Engineer: The target is a GNAT family N-acetyltransferase from Actinomycetes: MNIIDLAPGDPRLTTDALPVLAELRPHLTARLLEEVHAAGHPQGLRFSALYDTEGRCVAVAGWRVIANTSAIRKLYVDDLVTAEAARSTGAGRELVAYLEDRARELDCRVLDLDSGTQRTDAHRFYLRERFSIRAFHFTKLLR

The starting design is a 67-residue minibinder: GDEEVEDEYYRILIEVLDMLNDDQLRKLVMILARIQSNEPFSFTSADFRRLIEILRRFMEEAEREQQ

Where do they meet?

Analyst: Binder helix 1 lies against target Leu127, Arg128 and Arg130, while helix 2 runs from target Thr120 and Arg124 to the loop spanning Ser132 to Phe136. All structures and outcomes here are computed predictions, untested by experiment. Each design is compared with the template, the best design so far.

Engineer: Take p.Asn21Gly + p.Val29Leu. Binder Asn21 grazes target Arg124 from a loop, and Val29 in helix 2 rests on target Ile133.

Analyst: Predicted binding is about the same, so the template stays. Gly21 still grazes Arg124. Leu29 adds target His123 and Leu127, but binder Arg26 leaves target Thr120, perhaps offsetting the gain.

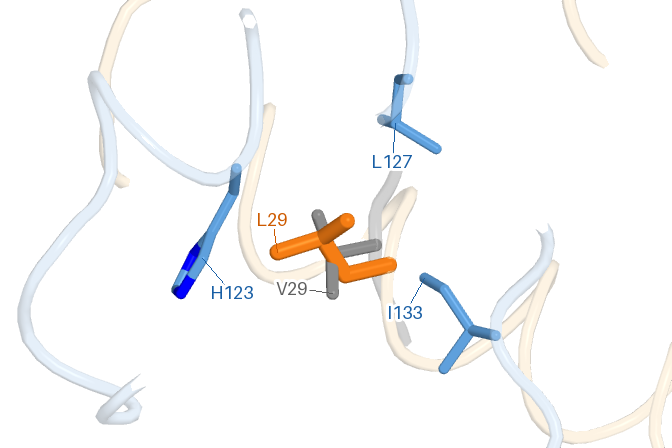
The p.Val29Leu site, with the old side chain gray, the new one orange, and target His123, Leu127 and Ile133 blue. Dashes in these pictures mark polar contacts in a single prediction; only those that persist from model to model count as bonds in the text.

Engineer: What about p.Leu17Asp + p.Asn38Tyr + p.Pro40Gln? Leu17 in helix 1 packs against target Leu127 and Arg128; the others skim target Arg134.

Analyst: This is expected to reduce affinity. Asp17 forms salt bridges with target Arg124 and Arg128, Tyr38 reaches target Ser70, and the Gln40 backbone bonds to Arg134. However, binder positions 17 and 32 both leave Leu127, and polar contacts may not repay that hydrophobic loss.

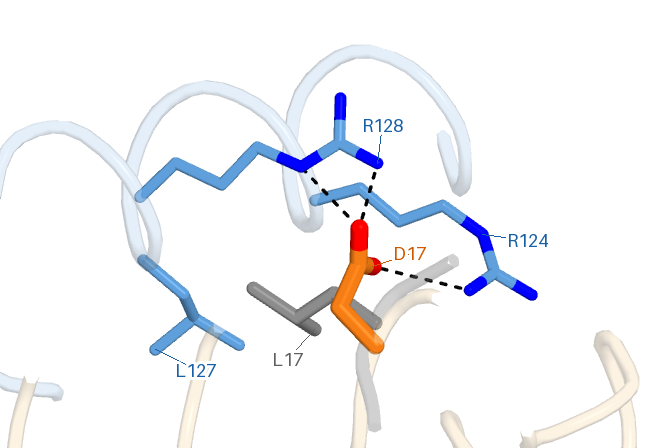
The p.Leu17Asp site with target Arg124, Leu127 and Arg128.

Engineer: And p.Asp18Lys + p.Leu20Phe? Asp18 forms a salt bridge with target Arg128, and the Leu20 backbone bonds to target Arg124.

Analyst: Predicted binding is much weaker. Phe20 keeps the backbone bond, but Lys18 has no steady partner. A positive charge beside Arg128 is plausibly unfavorable, though the bulky ring could contribute.

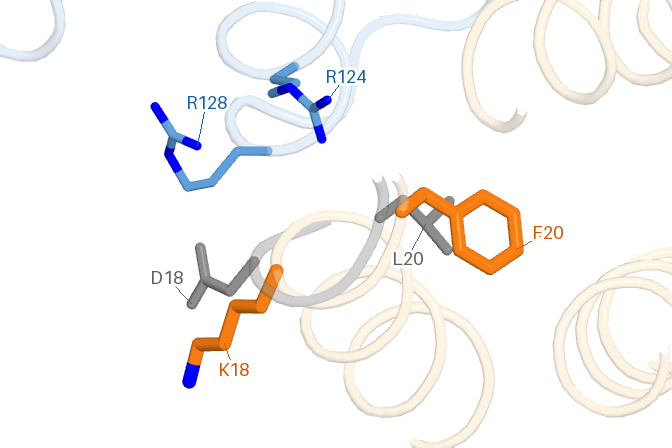
The p.Asp18Lys + p.Leu20Phe sites with target Arg124 and Arg128.

Engineer: In helix 2, Leu32 touches target Leu127 and Ala33 touches target Ile133. What does p.Leu32Lys + p.Ala33Ile do?

Analyst: It is expected to reduce affinity sharply, and the binder cannot be placed reliably. Charge against a hydrophobic patch, or crowding by isoleucine, might be responsible.

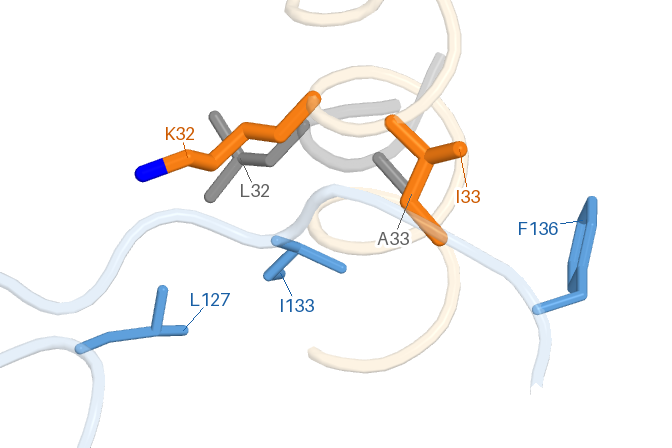
The p.Leu32Lys + p.Ala33Ile sites with target Leu127, Ile133 and Phe136.

Engineer: How about p.Leu17Phe + p.Leu25Phe? Leu17 covers target Leu127 and Arg128, while Leu25 lies on target Thr120 and Arg124.

Analyst: Predicted binding is far weaker, with no dependable arrangement of the complex. Both positions remain hydrophobic, so at least one ring may simply fit poorly.

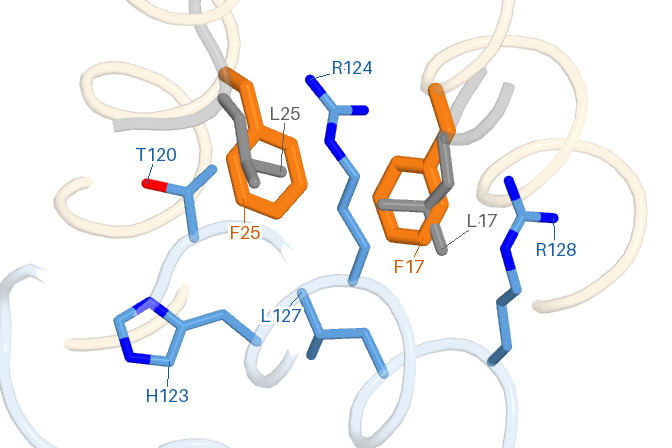
The p.Leu17Phe + p.Leu25Phe sites with target Thr120, Arg124, Leu127 and Arg128.

Engineer: Consider p.Lys27Arg + p.Ala33Leu. Lys27 has no steady target contact, and Ala33 meets target Ile133.

Analyst: Expected affinity is essentially unchanged, and neither substitution is kept. Arg27 stays unengaged, while Leu33 spreads across target Ile133, Arg134, Ala135 and Phe136. There seems to be room for leucine here.

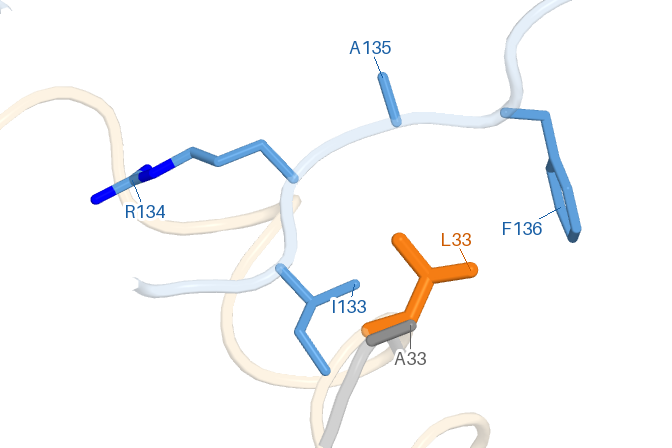
The p.Ala33Leu site with target Ile133 through Phe136.

Engineer: What of p.Asp22Tyr + p.Gln36Ile? Asp22 hydrogen-bonds to target Thr120 and pairs with Arg124, near the like-charged target Asp121. Gln36 touches target Ser132 and bonds to the Ile133 backbone.

Analyst: A large reduction in affinity is expected, and the binder's placement becomes uncertain. Losing polar anchors at both ends of helix 2 is a likely cause.

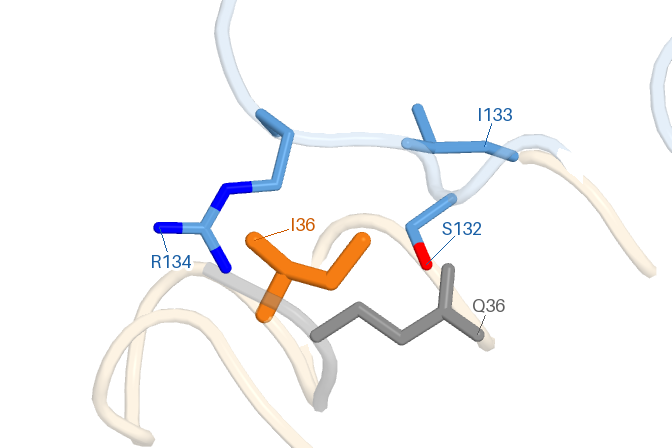
The p.Gln36Ile substitution overlaid on the template's pose, with target Ser132, Ile133 and Arg134.

Engineer: And p.Asp22Thr + p.Glu39Arg? Asp22 has those same partners, and the Glu39 loop backbone bonds to target Arg134.

Analyst: Predicted binding holds level, so the template stands. Thr22 only packs against target Thr120, Arg39 keeps the backbone bond, and helix 1 gains packing on target Arg124 and Arg128. The salt bridge at 22 therefore looks dispensable in this setting.

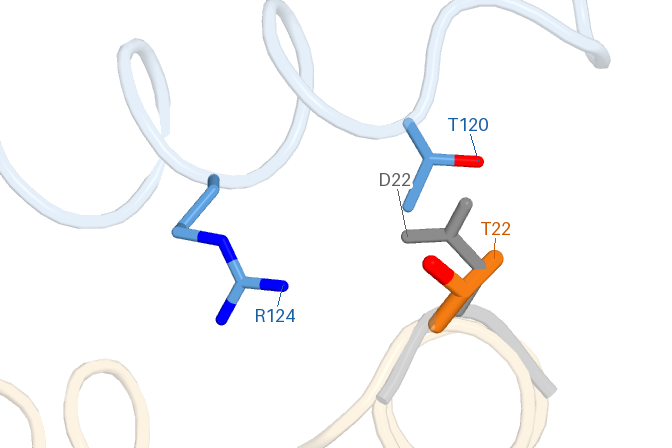
The p.Asp22Thr site with target Thr120 and Arg124.

Engineer: What happens with p.Leu13Ala + p.Leu20Ser? Leu13 in helix 1 rests on target Leu127, and Leu20 holds target Arg124 through its backbone.

Analyst: Predicted binding becomes much weaker, and no trustworthy pose emerges. Alanine is probably too short to cover Leu127, although serine may also unsettle the loop.

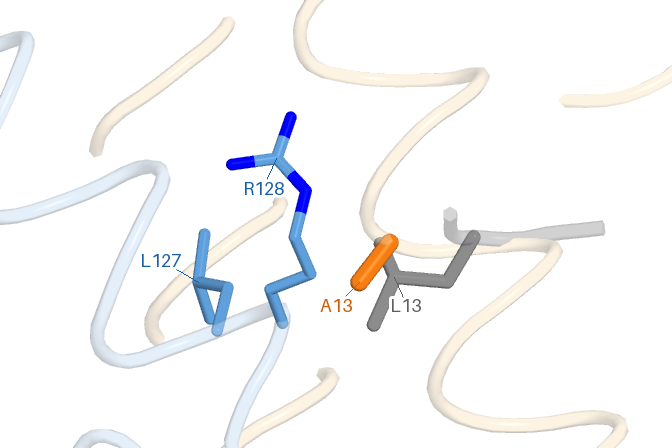
The p.Leu13Ala substitution overlaid on the template's pose, with target Leu127 and Arg128.

Engineer: How does p.Ala33Ile + p.Asn38Asp fare? Ala33 contacts target Ile133, and Asn38 brushes target Arg134.

Analyst: It is expected to reduce affinity. Ile33 reaches the same target residues as leucine at that position, and Asp38 has no stable contact. The contacts do not explain the decline.

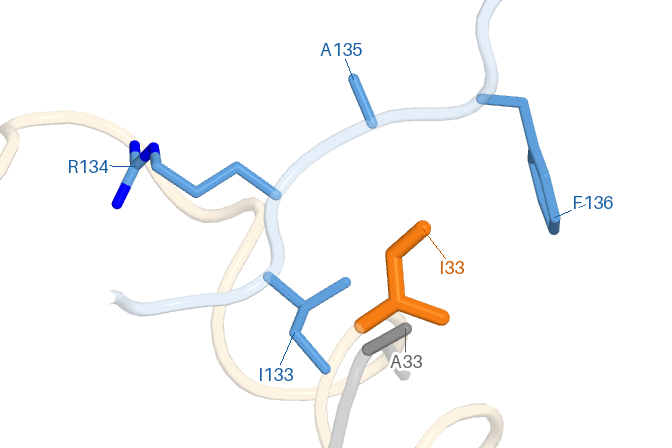
The p.Ala33Ile site with target Ile133 through Phe136.

Engineer: Take p.Gln36Asn + p.Asn38Arg + p.Ile52Met. Gln36 engages target Ser132 through Arg134, Asn38 skims Arg134, and Ile52 in helix 3 has no steady target partner.

Analyst: Predicted binding is far weaker. Asn36 still bonds to the target Ile133 backbone but loses the Ser132 packing and its backbone bond to Arg134. Arg38 and Met52 are unengaged. Glutamine's extra reach may matter, though this design does not isolate it.

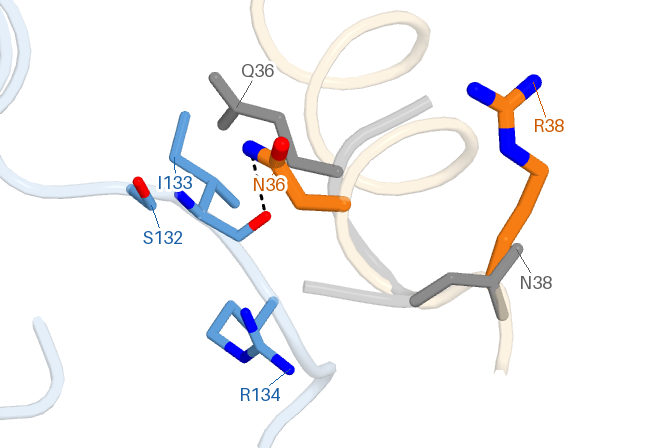
The p.Gln36Asn + p.Asn38Arg sites with target Ser132, Ile133 and Arg134.

Engineer: What about p.Val29Glu + p.Ala33Leu? Both original residues lean on target Ile133.

Analyst: The pair is expected to enhance affinity, and this design becomes the template. Glu29 hydrogen-bonds to target His123 and packs against it and Ile133, while Leu33 covers target Ile133 through Phe136. Since Leu33 brings no gain alongside p.Lys27Arg, the histidine bond may be the difference, but the two substitutions could depend on each other.

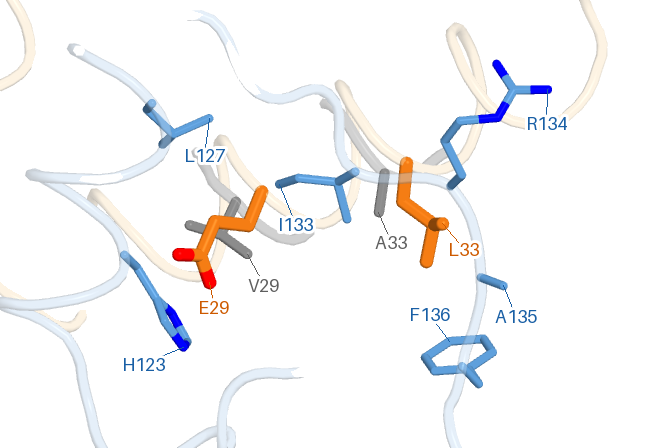
The p.Val29Glu + p.Ala33Leu sites with target His123, Leu127 and Ile133 through Phe136.

Engineer: In the binder's loops, consider p.Leu20Thr + p.Glu39Ala + p.Phe41Leu. In this template, the Leu20 backbone bonds to target Arg124, Glu39 grazes target Arg134, and Phe41 lies on target Val110 and Arg134.

Analyst: Predicted binding is stronger, and all three enter the template. Thr20 adds a side-chain hydrogen bond to Arg124, which the binder's Asn21 backbone now also holds. The Ala39 backbone bonds to Arg134, and Leu41 retains Val110. Better hydrogen bonding around both arginines may explain the shared gain.

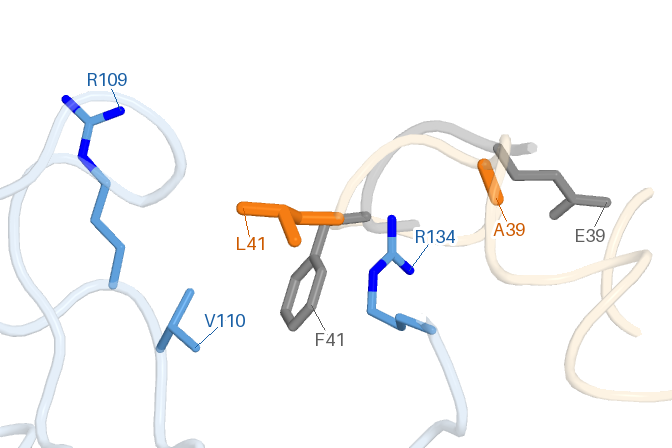
The p.Glu39Ala + p.Phe41Leu sites with target Arg109, Val110 and Arg134.

Engineer: And p.Asp22Leu + p.Phe43Arg? Asp22 still engages target Thr120 and Arg124, while loop residue Phe43 brushes target Arg134.

Analyst: This is expected to reduce affinity greatly, leaving no reliable pose. Given that threonine is tolerated, position 22 may prefer a small polar residue. Arg43 could also repel target Arg134.

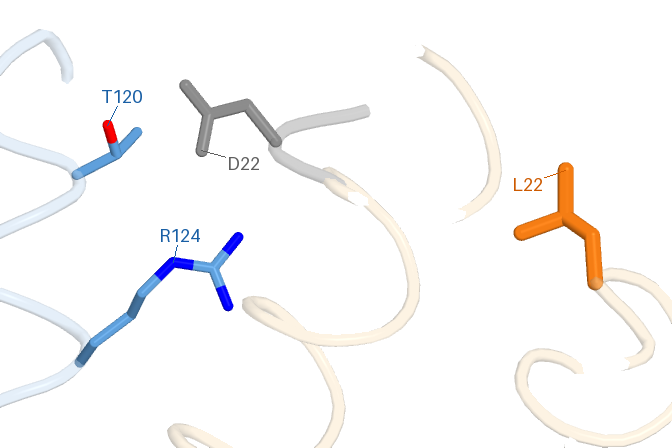
The p.Asp22Leu substitution overlaid on the template's pose, with target Thr120 and Arg124.

Engineer: What of p.Tyr10Glu + p.Leu17Lys + p.Leu41His? Tyr10 rests on target Arg130, Leu17 on target Leu127 and Arg128, and Leu41 on target Val110.

Analyst: Much weaker binding is predicted, with the binder's position unresolved. Polar replacements probably undermine the packing, and lysine would also face target arginines.

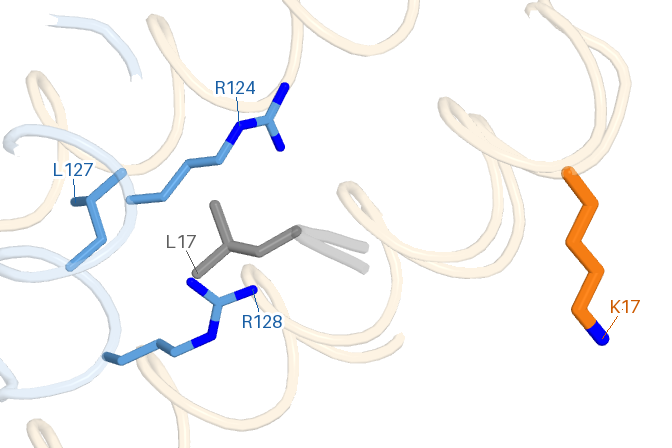
The p.Leu17Lys substitution overlaid on the template's pose, with target Arg124, Leu127 and Arg128.

Engineer: How about p.Asn21Ser + p.Ser37Gly? The Asn21 backbone bonds to target Arg124, and Ser37 in helix 2 touches target Arg134.

Analyst: Predicted binding is about equal, so the template remains. Ser21 keeps the backbone bond, and Gly37 only skims target Ile133 and Arg134. Neither original side chain appears essential.

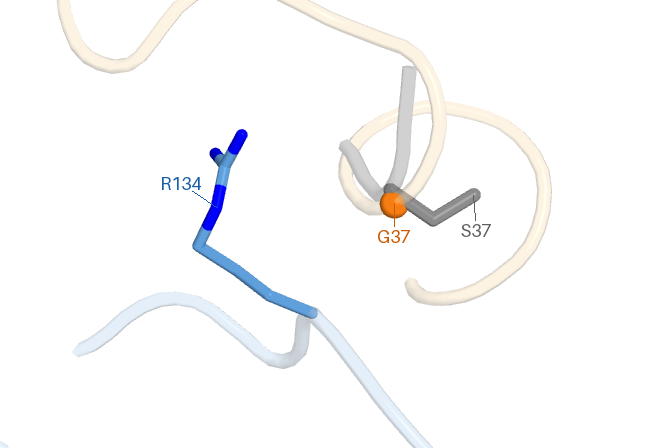
The p.Ser37Gly site with target Arg134.

Engineer: Which design is best overall?

Analyst: The one carrying p.Leu20Thr + p.Val29Glu + p.Ala33Leu + p.Glu39Ala + p.Phe41Leu. Its interface is confidently modelled, and its predicted binding is far stronger than the starting design's. Its sequence is: GDEEVEDEYYRILIEVLDMTNDDQLRKLEMILLRIQSNAPLSFTSADFRRLIEILRRFMEEAEREQQ

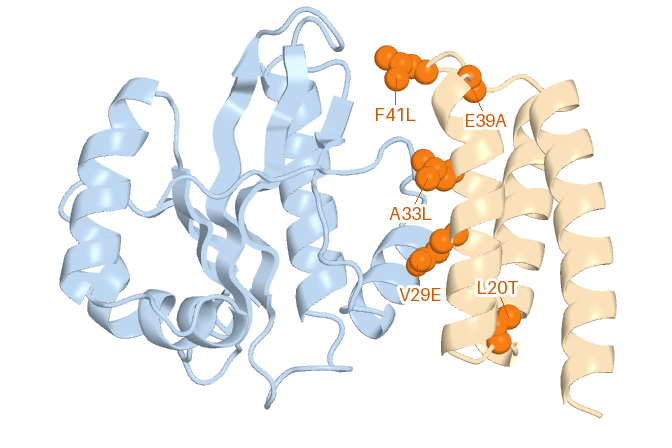
The whole final complex, with the target pale blue, the binder pale orange and side chains that differ from the start as orange spheres.

Engineer: What does this target want from a binder?

Analyst: The predictions favor aliphatic packing bordered by polar partners, though each preference is inferred from grouped substitutions. Binder Leu13 and Leu17 cover target Leu127, Leu25 lies on target Thr120 and Arg124, Leu33 spans target Ile133 through Phe136, and Leu41 meets target Val110.

Around that core, they favor binder Glu29 for target His123, Thr20 for target Arg124, Asp18 for target Arg128, and Asp7 and Tyr10 for target Arg130. Binder position 22 suits a small polar side chain, and 36 suits a glutamine reaching the target's Ile133 backbone. Positions 21 and 39 bond through their backbones and appear more permissive.

The predictions disfavor designs that put positive charge near the target's arginines, charge or shrink the residues covering target Leu127, place aromatic rings at both binder positions 17 and 25, or trade the polar anchors for hydrophobic bulk.